Target, a DUF4279 domain-containing protein: MTAAASASFLNLDLELDAASDLAPLAQHLKGRVFILFCGPTDSGFRLALEALTKGRLNSDPKACTDHLLDILETLPSALMQAWQSCTSRVFDYGFDGGLESPPIHMTLPSSTLARAARLGLDFRITVYPFREHSDE

Starting binder: RIDFEEFRRDAPKTARFMGYDEEKVYELLLNRRKVRQYPELIAEIQNAADAQEAVEIVMRFIRENQ

Predicted starting complex, target first:
């Protein structure tokens, strides 16, 4: 079985850090996203989430990006204030690097980058190396 | 209720955010053949209220099965 040996896009996560509790924002997004974590950290509060995967966007980085941007651009004003007060706002694009795979590409149009920049988002790219334990 | 496959993919990240060793979660959950040996664990995870509760279930299982 060689499917797991190929490079692939895994998901897009949104990670937020803030001095104030992000639970109100998480509650607003509940049902529209999959929340990975919402709670205190050593230095404040964190909310981590991704788009729901059923019928899904998670195989296409641009589609995931557009979907989350659409949701974020429609936040009610009180929650947009919470968003703006975050100390960190990151889109984390996750990839499985595979073992012997051709290159994998992610292309985001400049208009998409402009939307993310208006929301104060930074981009992170995380490539996971192949690990024998995960397949066997 | 949570979708087990969505949870399984990202559970190591949730564990890291919670201060746990994400490698232990990865070793258990990312190997399909291994995790299938524990259908009661899968059911318990699916009945969790959220990903953080599901990770607590996983960490308890790991502790009890070492």
């Amino acid at each position: 079985m060689t499917a797991a040996a190929s490079a692939s896009f895994l998901n897009l996560d949104l990670e937020l850090d803030a001095a104030s509790d992000l639970a109100p924002l998480a509650q607003h997004l509940k049902g529209r996203v999959f929340i990975l974590f919402c709670g205190p950290t050593d230095s404040g509060f964190r909310l981590a989430l991704e788009a729901l995967t059923k019928g899904r966007l998670n195989s296409d980085p641009k589609a995931c990006t557009d979907h989350l941007l659409d949701i974020l651009e429609t936040l009610p004003s009180a929650l947009m204030q919470a968003w703006q007060s975050c100390t960190s706002r990151v889109f984390d694009y996750g990839f499985d690097g595979g073992l012997e795979s051709p290159p994998i590409h992610m292309t985001l149009p400049s208009s998409t980058l402009a939307r993310a920049a208006r929301l104060g988002l930074d981009f992170r790219i995380t490539v996971y190396p192949f690990r024998e334990h995960s397949d066997e | 209720r949570i979708d087990f496959e969505e949870f399984r993919r990202d559970a190591p990240k949730t564990a890291r955010f919670m201060g746990y060793d994400e490698e232990k979660v990865y070793e258990l959950l990312l190997n399909r053949r291994k995790v299938r040996q524990y259908p009661e664990l899968i059911a318990e995870i699916q009945n969790a209220a959220d990903a953080q509760e599901a990770v607590e279930i996983v960490m308890r299982f790991i502790r009890e099965n070492q």

All structures and binding outcomes here are computed predictions, not measurements.

## Step 1: R9V

Problem: Binder R9, in helix 1, only grazes target L10, N11 and N58. What does R9V do?

Solution: It is predicted to weaken binding, so the starting design remains the reference, the best so far. The variant has no reliable pose; valine's poor fit in helices may contribute.

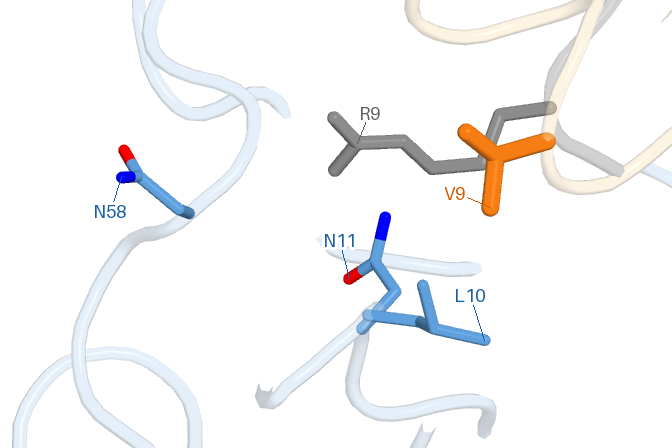
R9V near target L10, N11 and N58, with the old side chain gray, the new one orange and target residues blue. The close-ups each come from a single predicted structure, whose polar contacts are dashed; the description keeps to bonds found in a majority of the models.

## Step 2: Q52N

Problem: Binder Q52, in helix 5, rests against target F37 and hydrogen-bonds to the backbone of C38. How does Q52N fare?

Solution: Predicted binding weakens sharply, and the reference stays. The new contacts are uncertain, but asparagine may be too short to reach that backbone.

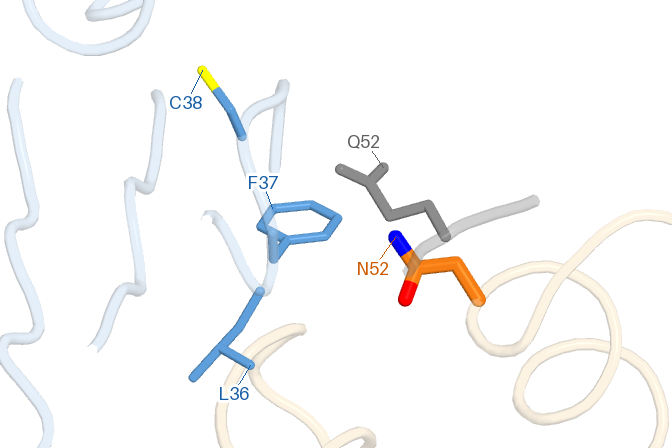
Q52N with target L36, F37 and C38.

## Step 3: F17I

Problem: Binder F17, in helix 1, lies against target E15, F37, R46 and A48. What follows from F17I?

Solution: Much weaker binding is predicted, so F17 is kept. No dependable pose emerges; isoleucine probably cannot cover the same surface as the ring.

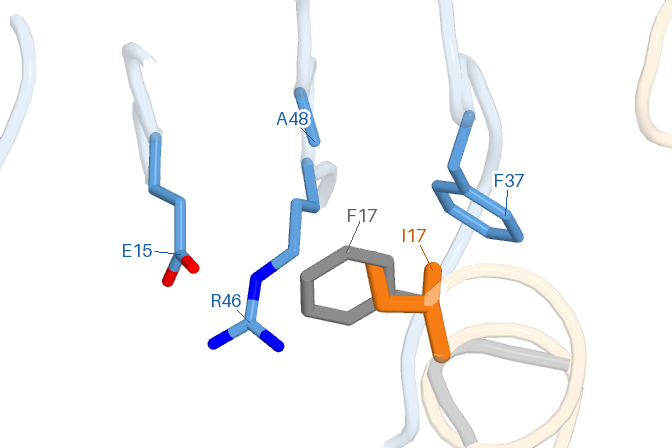
F17I laid onto the reference pose, with target E15, F37, R46 and A48.

## Step 4: K13F

Problem: Binder K13, in helix 1, forms a salt bridge with target D13 and touches L36. What is the effect of K13F?

Solution: The mutation is predicted to weaken binding greatly and is dropped. Its placement is unclear, but losing the charge that pairs with target D13 is a likely cause.

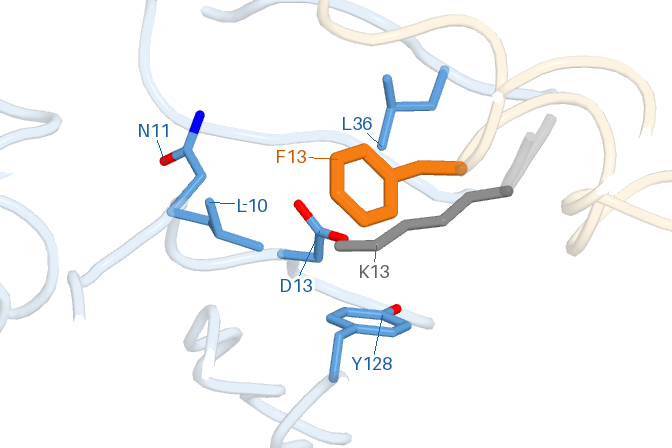
K13F with target L10, N11, D13, L36 and Y128.

## Step 5: A51S

Problem: Binder A51, in helix 5, sits against target L36. What happens with A51S?

Solution: Modelled binding becomes far weaker, so alanine stays. There is no trustworthy pose, though a hydroxyl may be costly to bury against leucine.

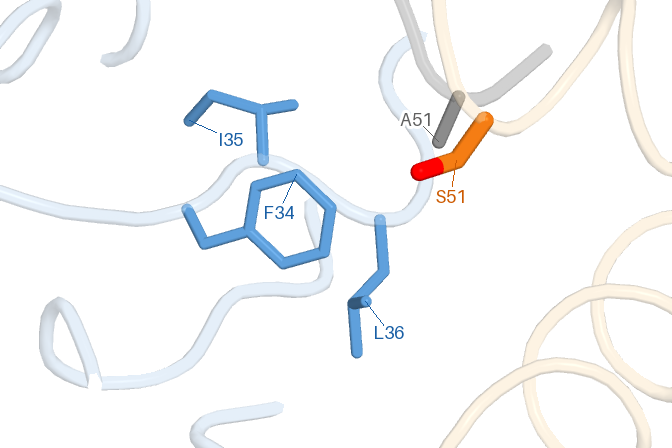
A51S with target F34, I35 and L36.

## Step 6: I2L

Problem: Binder I2, in the opening loop, makes no lasting target contact. How does I2L compare?

Solution: It is predicted to strengthen binding and joins the reference. L2 meets target F34, perhaps because branching farther from the backbone lets it reach the ring.

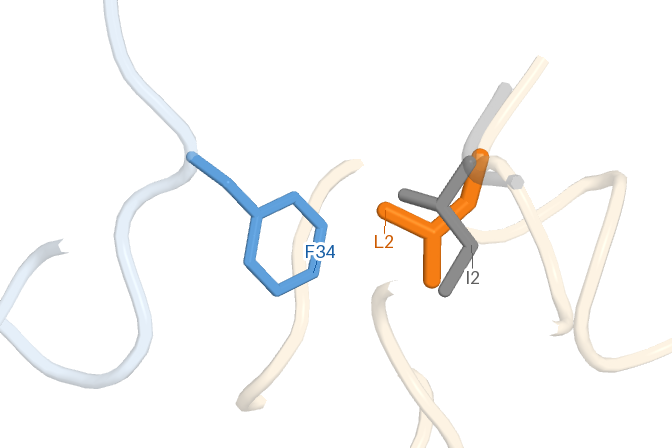
I2L with target F34.

## Step 7: R32E

Problem: Binder R32, in helix 3, has no consistent partner on the target. What does the charge reversal R32E do?

Solution: Predicted binding falls steeply, and R32 is retained. Without a reliable pose, contacts cannot explain this, although glutamate might repel the target's acidic tail.

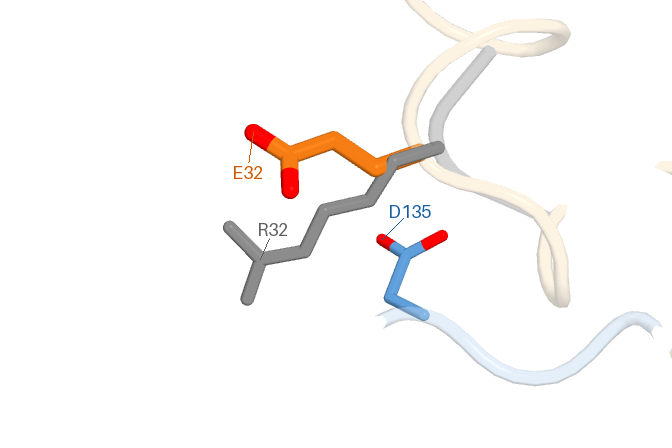
R32E laid onto the reference pose, with target D135.

## Step 8: F17A

Problem: The ring of binder F17 spans target E15, F37, R46 and A48. How does F17A fare?

Solution: It is predicted to weaken binding severely and is set aside. The pose is unresolved, but a lone methyl group would presumably leave this patch uncovered.

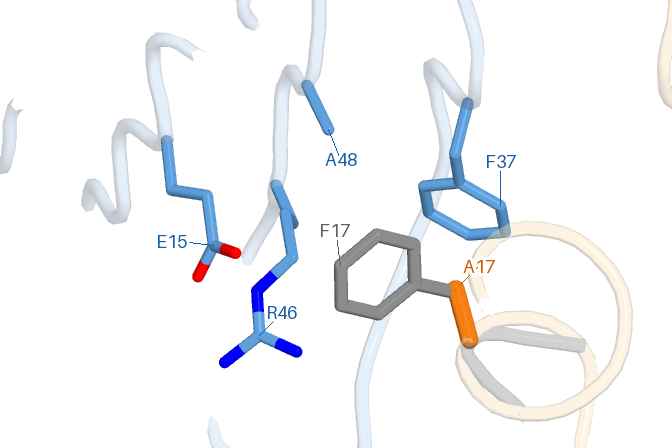
F17A laid onto the reference pose, with target E15, F37, R46 and A48.

## Step 9: F17I with L2

Problem: Binder F17 contacts the same target residues in the reference carrying I2L. What does F17I do in this background?

Solution: Binding is again predicted to be far weaker, and F17 remains. No convincing pose appears. Together, the isoleucine and alanine variants suggest that this site needs a broad, flat side chain, beyond mere hydrophobicity.

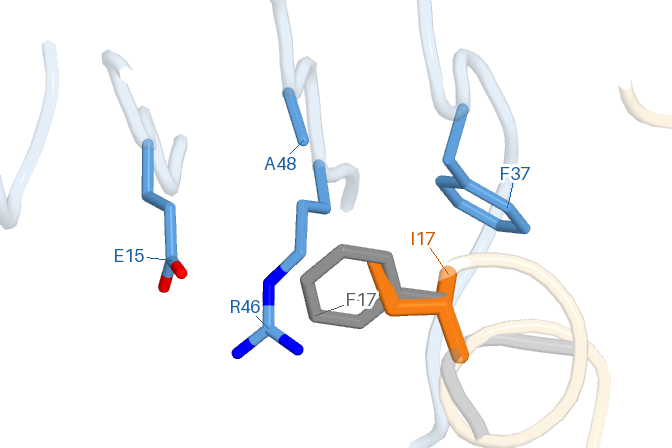
F17I overlaid on the reference pose, with target E15, F37, R46 and A48.

## Step 10: D10S

Problem: Binder D10, in helix 1, touches target L36 and lies near D13 and E50. What comes of D10S?

Solution: Stronger binding is predicted, and D10S is carried forward. S10 still touches target L36 and probably relieves repulsion from the neighboring acids. Elsewhere, binder F7 gains contact with target F34 and binder R33 forms a salt bridge with target E136, while binder F17 loses contact with target E15.

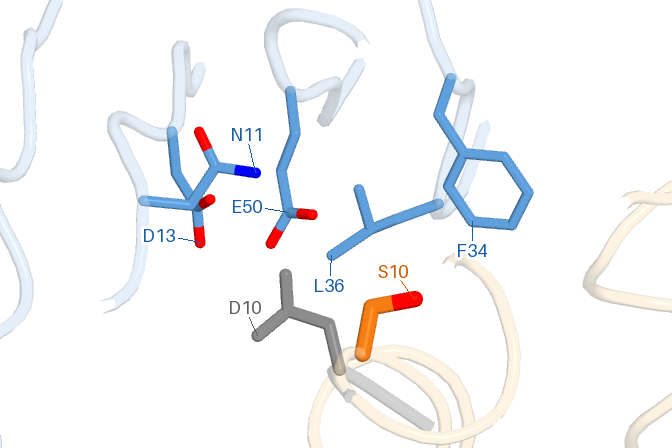
D10S with target N11, D13, F34, L36 and E50.

## Step 11: M18W

Problem: Binder M18, in helix 1, leans on target F37. What does M18W change?

Solution: It is predicted to weaken binding greatly, so M18 stays. W18 still meets target F37 and hydrogen-bonds to the backbone of L36, but the pose shifts. Binder R9 picks up target L10, N11 and N58, while binder E6 loses its contact with target F34 and a hydrogen bond to T53. The bulky ring may push the helix out of position.

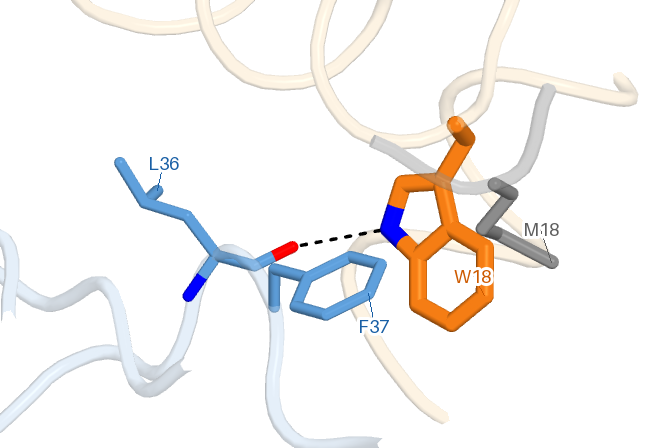
M18W with target L36 and F37.

## Step 12: D3S

Problem: Binder D3, in the opening loop, forms a salt bridge with target K54. How does D3S compare?

Solution: A large loss of binding is predicted, leaving the reference unchanged. S3 finds no stable partner, and binder F7 and R33 lose their respective contacts with target F34 and E136. The charge pair may help anchor this end of the binder.

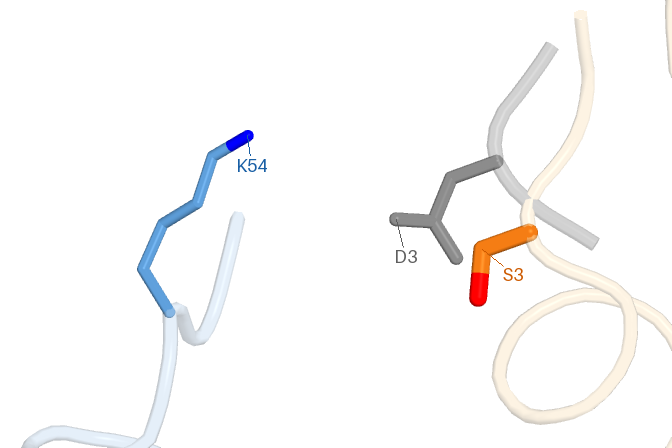
D3S with target K54.

## Step 13: E6I

Problem: Binder E6, in helix 1, touches target F34 and L52, hydrogen-bonds to T53 and lies near E50. What happens with E6I?

Solution: The mutation is predicted to strengthen binding and enters the reference. I6 keeps only the contact with target F34, and at target E136, packing by binder R32 replaces the salt bridge from binder R33. A nonpolar partner for target F34 and less repulsion from E50 apparently outweigh the lost hydrogen bonds.

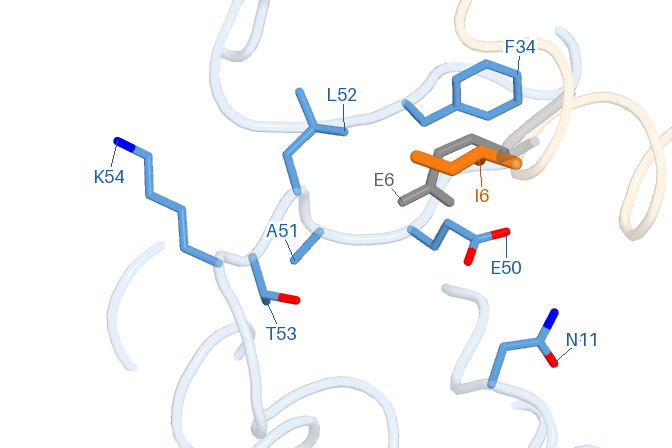
E6I with target F34, E50, L52, T53 and neighbors.

## Step 14: I6L

Problem: Binder I6 rests on target F34. What does I6L do?

Solution: Predicted binding is essentially unchanged, and I6 stays. L6 also meets target F34, suggesting that either isomer serves. Binder R9 gains a hydrogen bond to the backbone of target L10, while binder R32 loses contact with target E136.

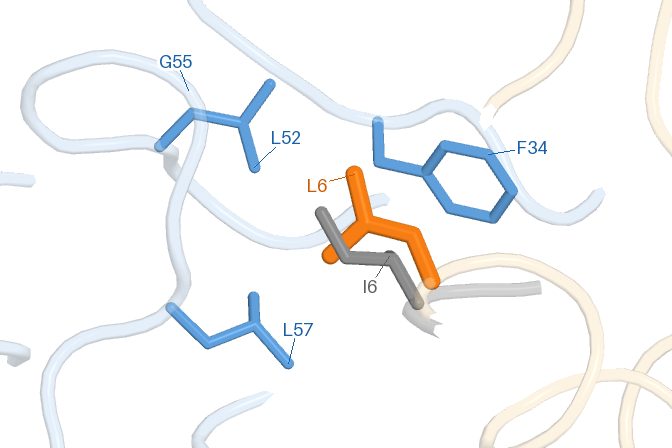
I6L with target F34, L52, G55 and L57.

## Step 15: T14I

Problem: Binder T14, in helix 1, touches target L36 and hydrogen-bonds to its backbone. What follows from T14I?

Solution: Modelled binding weakens markedly, so T14 is kept. I14 touches target L36 but cannot make the hydrogen bond, which probably helps align the helix. Binder S10 gains a hydrogen bond to target E50, but binder S10 and K13 lose contact with target L36, as does binder F7 with target F34.

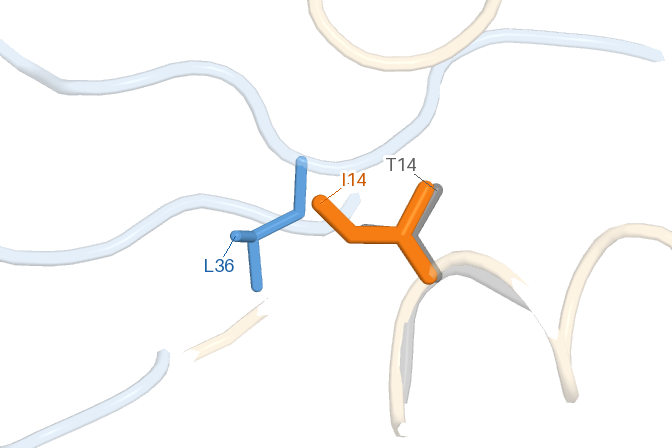
T14I with target L36.

## Step 16: L30I

Problem: Binder L30, in helix 2, just brushes target H133, S134 and D135. How does L30I fare?

Solution: Predicted binding stays about level, and the reference stands. I30 makes no persistent contact, while binder N31 now touches target H133. This position seems peripheral.

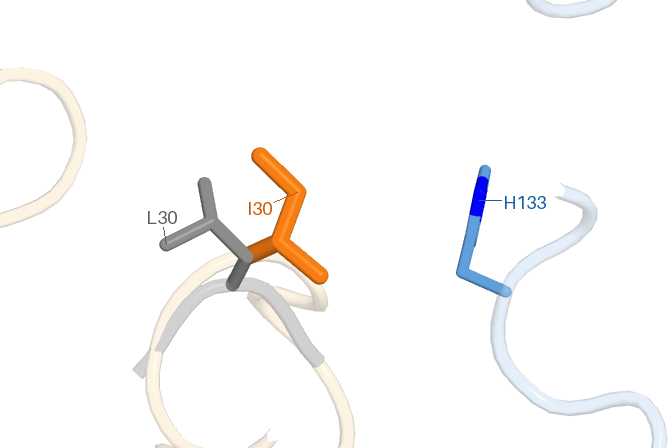
L30I with target H133.

## The resulting design

The best design carries I2L/E6I/D10S and is predicted to bind far more strongly than the start, with a confidently modelled interface.

Final binder: RLDFEIFRRSAPKTARFMGYDEEKVYELLLNRRKVRQYPELIAEIQNAADAQEAVEIVMRFIRENQ

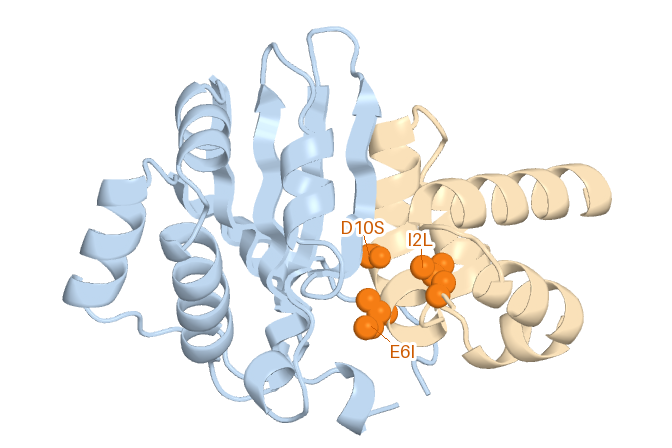
The final complex, with the target pale blue, the binder pale orange and the side chains of I2L/E6I/D10S as orange spheres.

## What does this target want?

The predictions favor covering the hydrophobic strand that bears target F34, L36 and F37. Binder L2, F7 and isoleucine or leucine at position 6 gather on target F34. The binder's aromatic F17 and flexible M18 meet target F37, and its small, nonpolar A51 sits against target F34 and L36. Binder T14 and Q52 supply hydrogen bonds to the strand's backbone.

Around this core, the predictions favor complementary charge: binder K13 by target D13, E15 and D92, binder D3 by target K54, and binder R32 by target D135 and E136. Binder position 10 does better with neutral serine than with aspartate.

On the binder, they disfavor acids at positions 6, 10 and 32, removing the charges at 3 and 13, valine at 9, isoleucine at 14, smaller side chains at 17 and 52, tryptophan at 18 and serine at 51.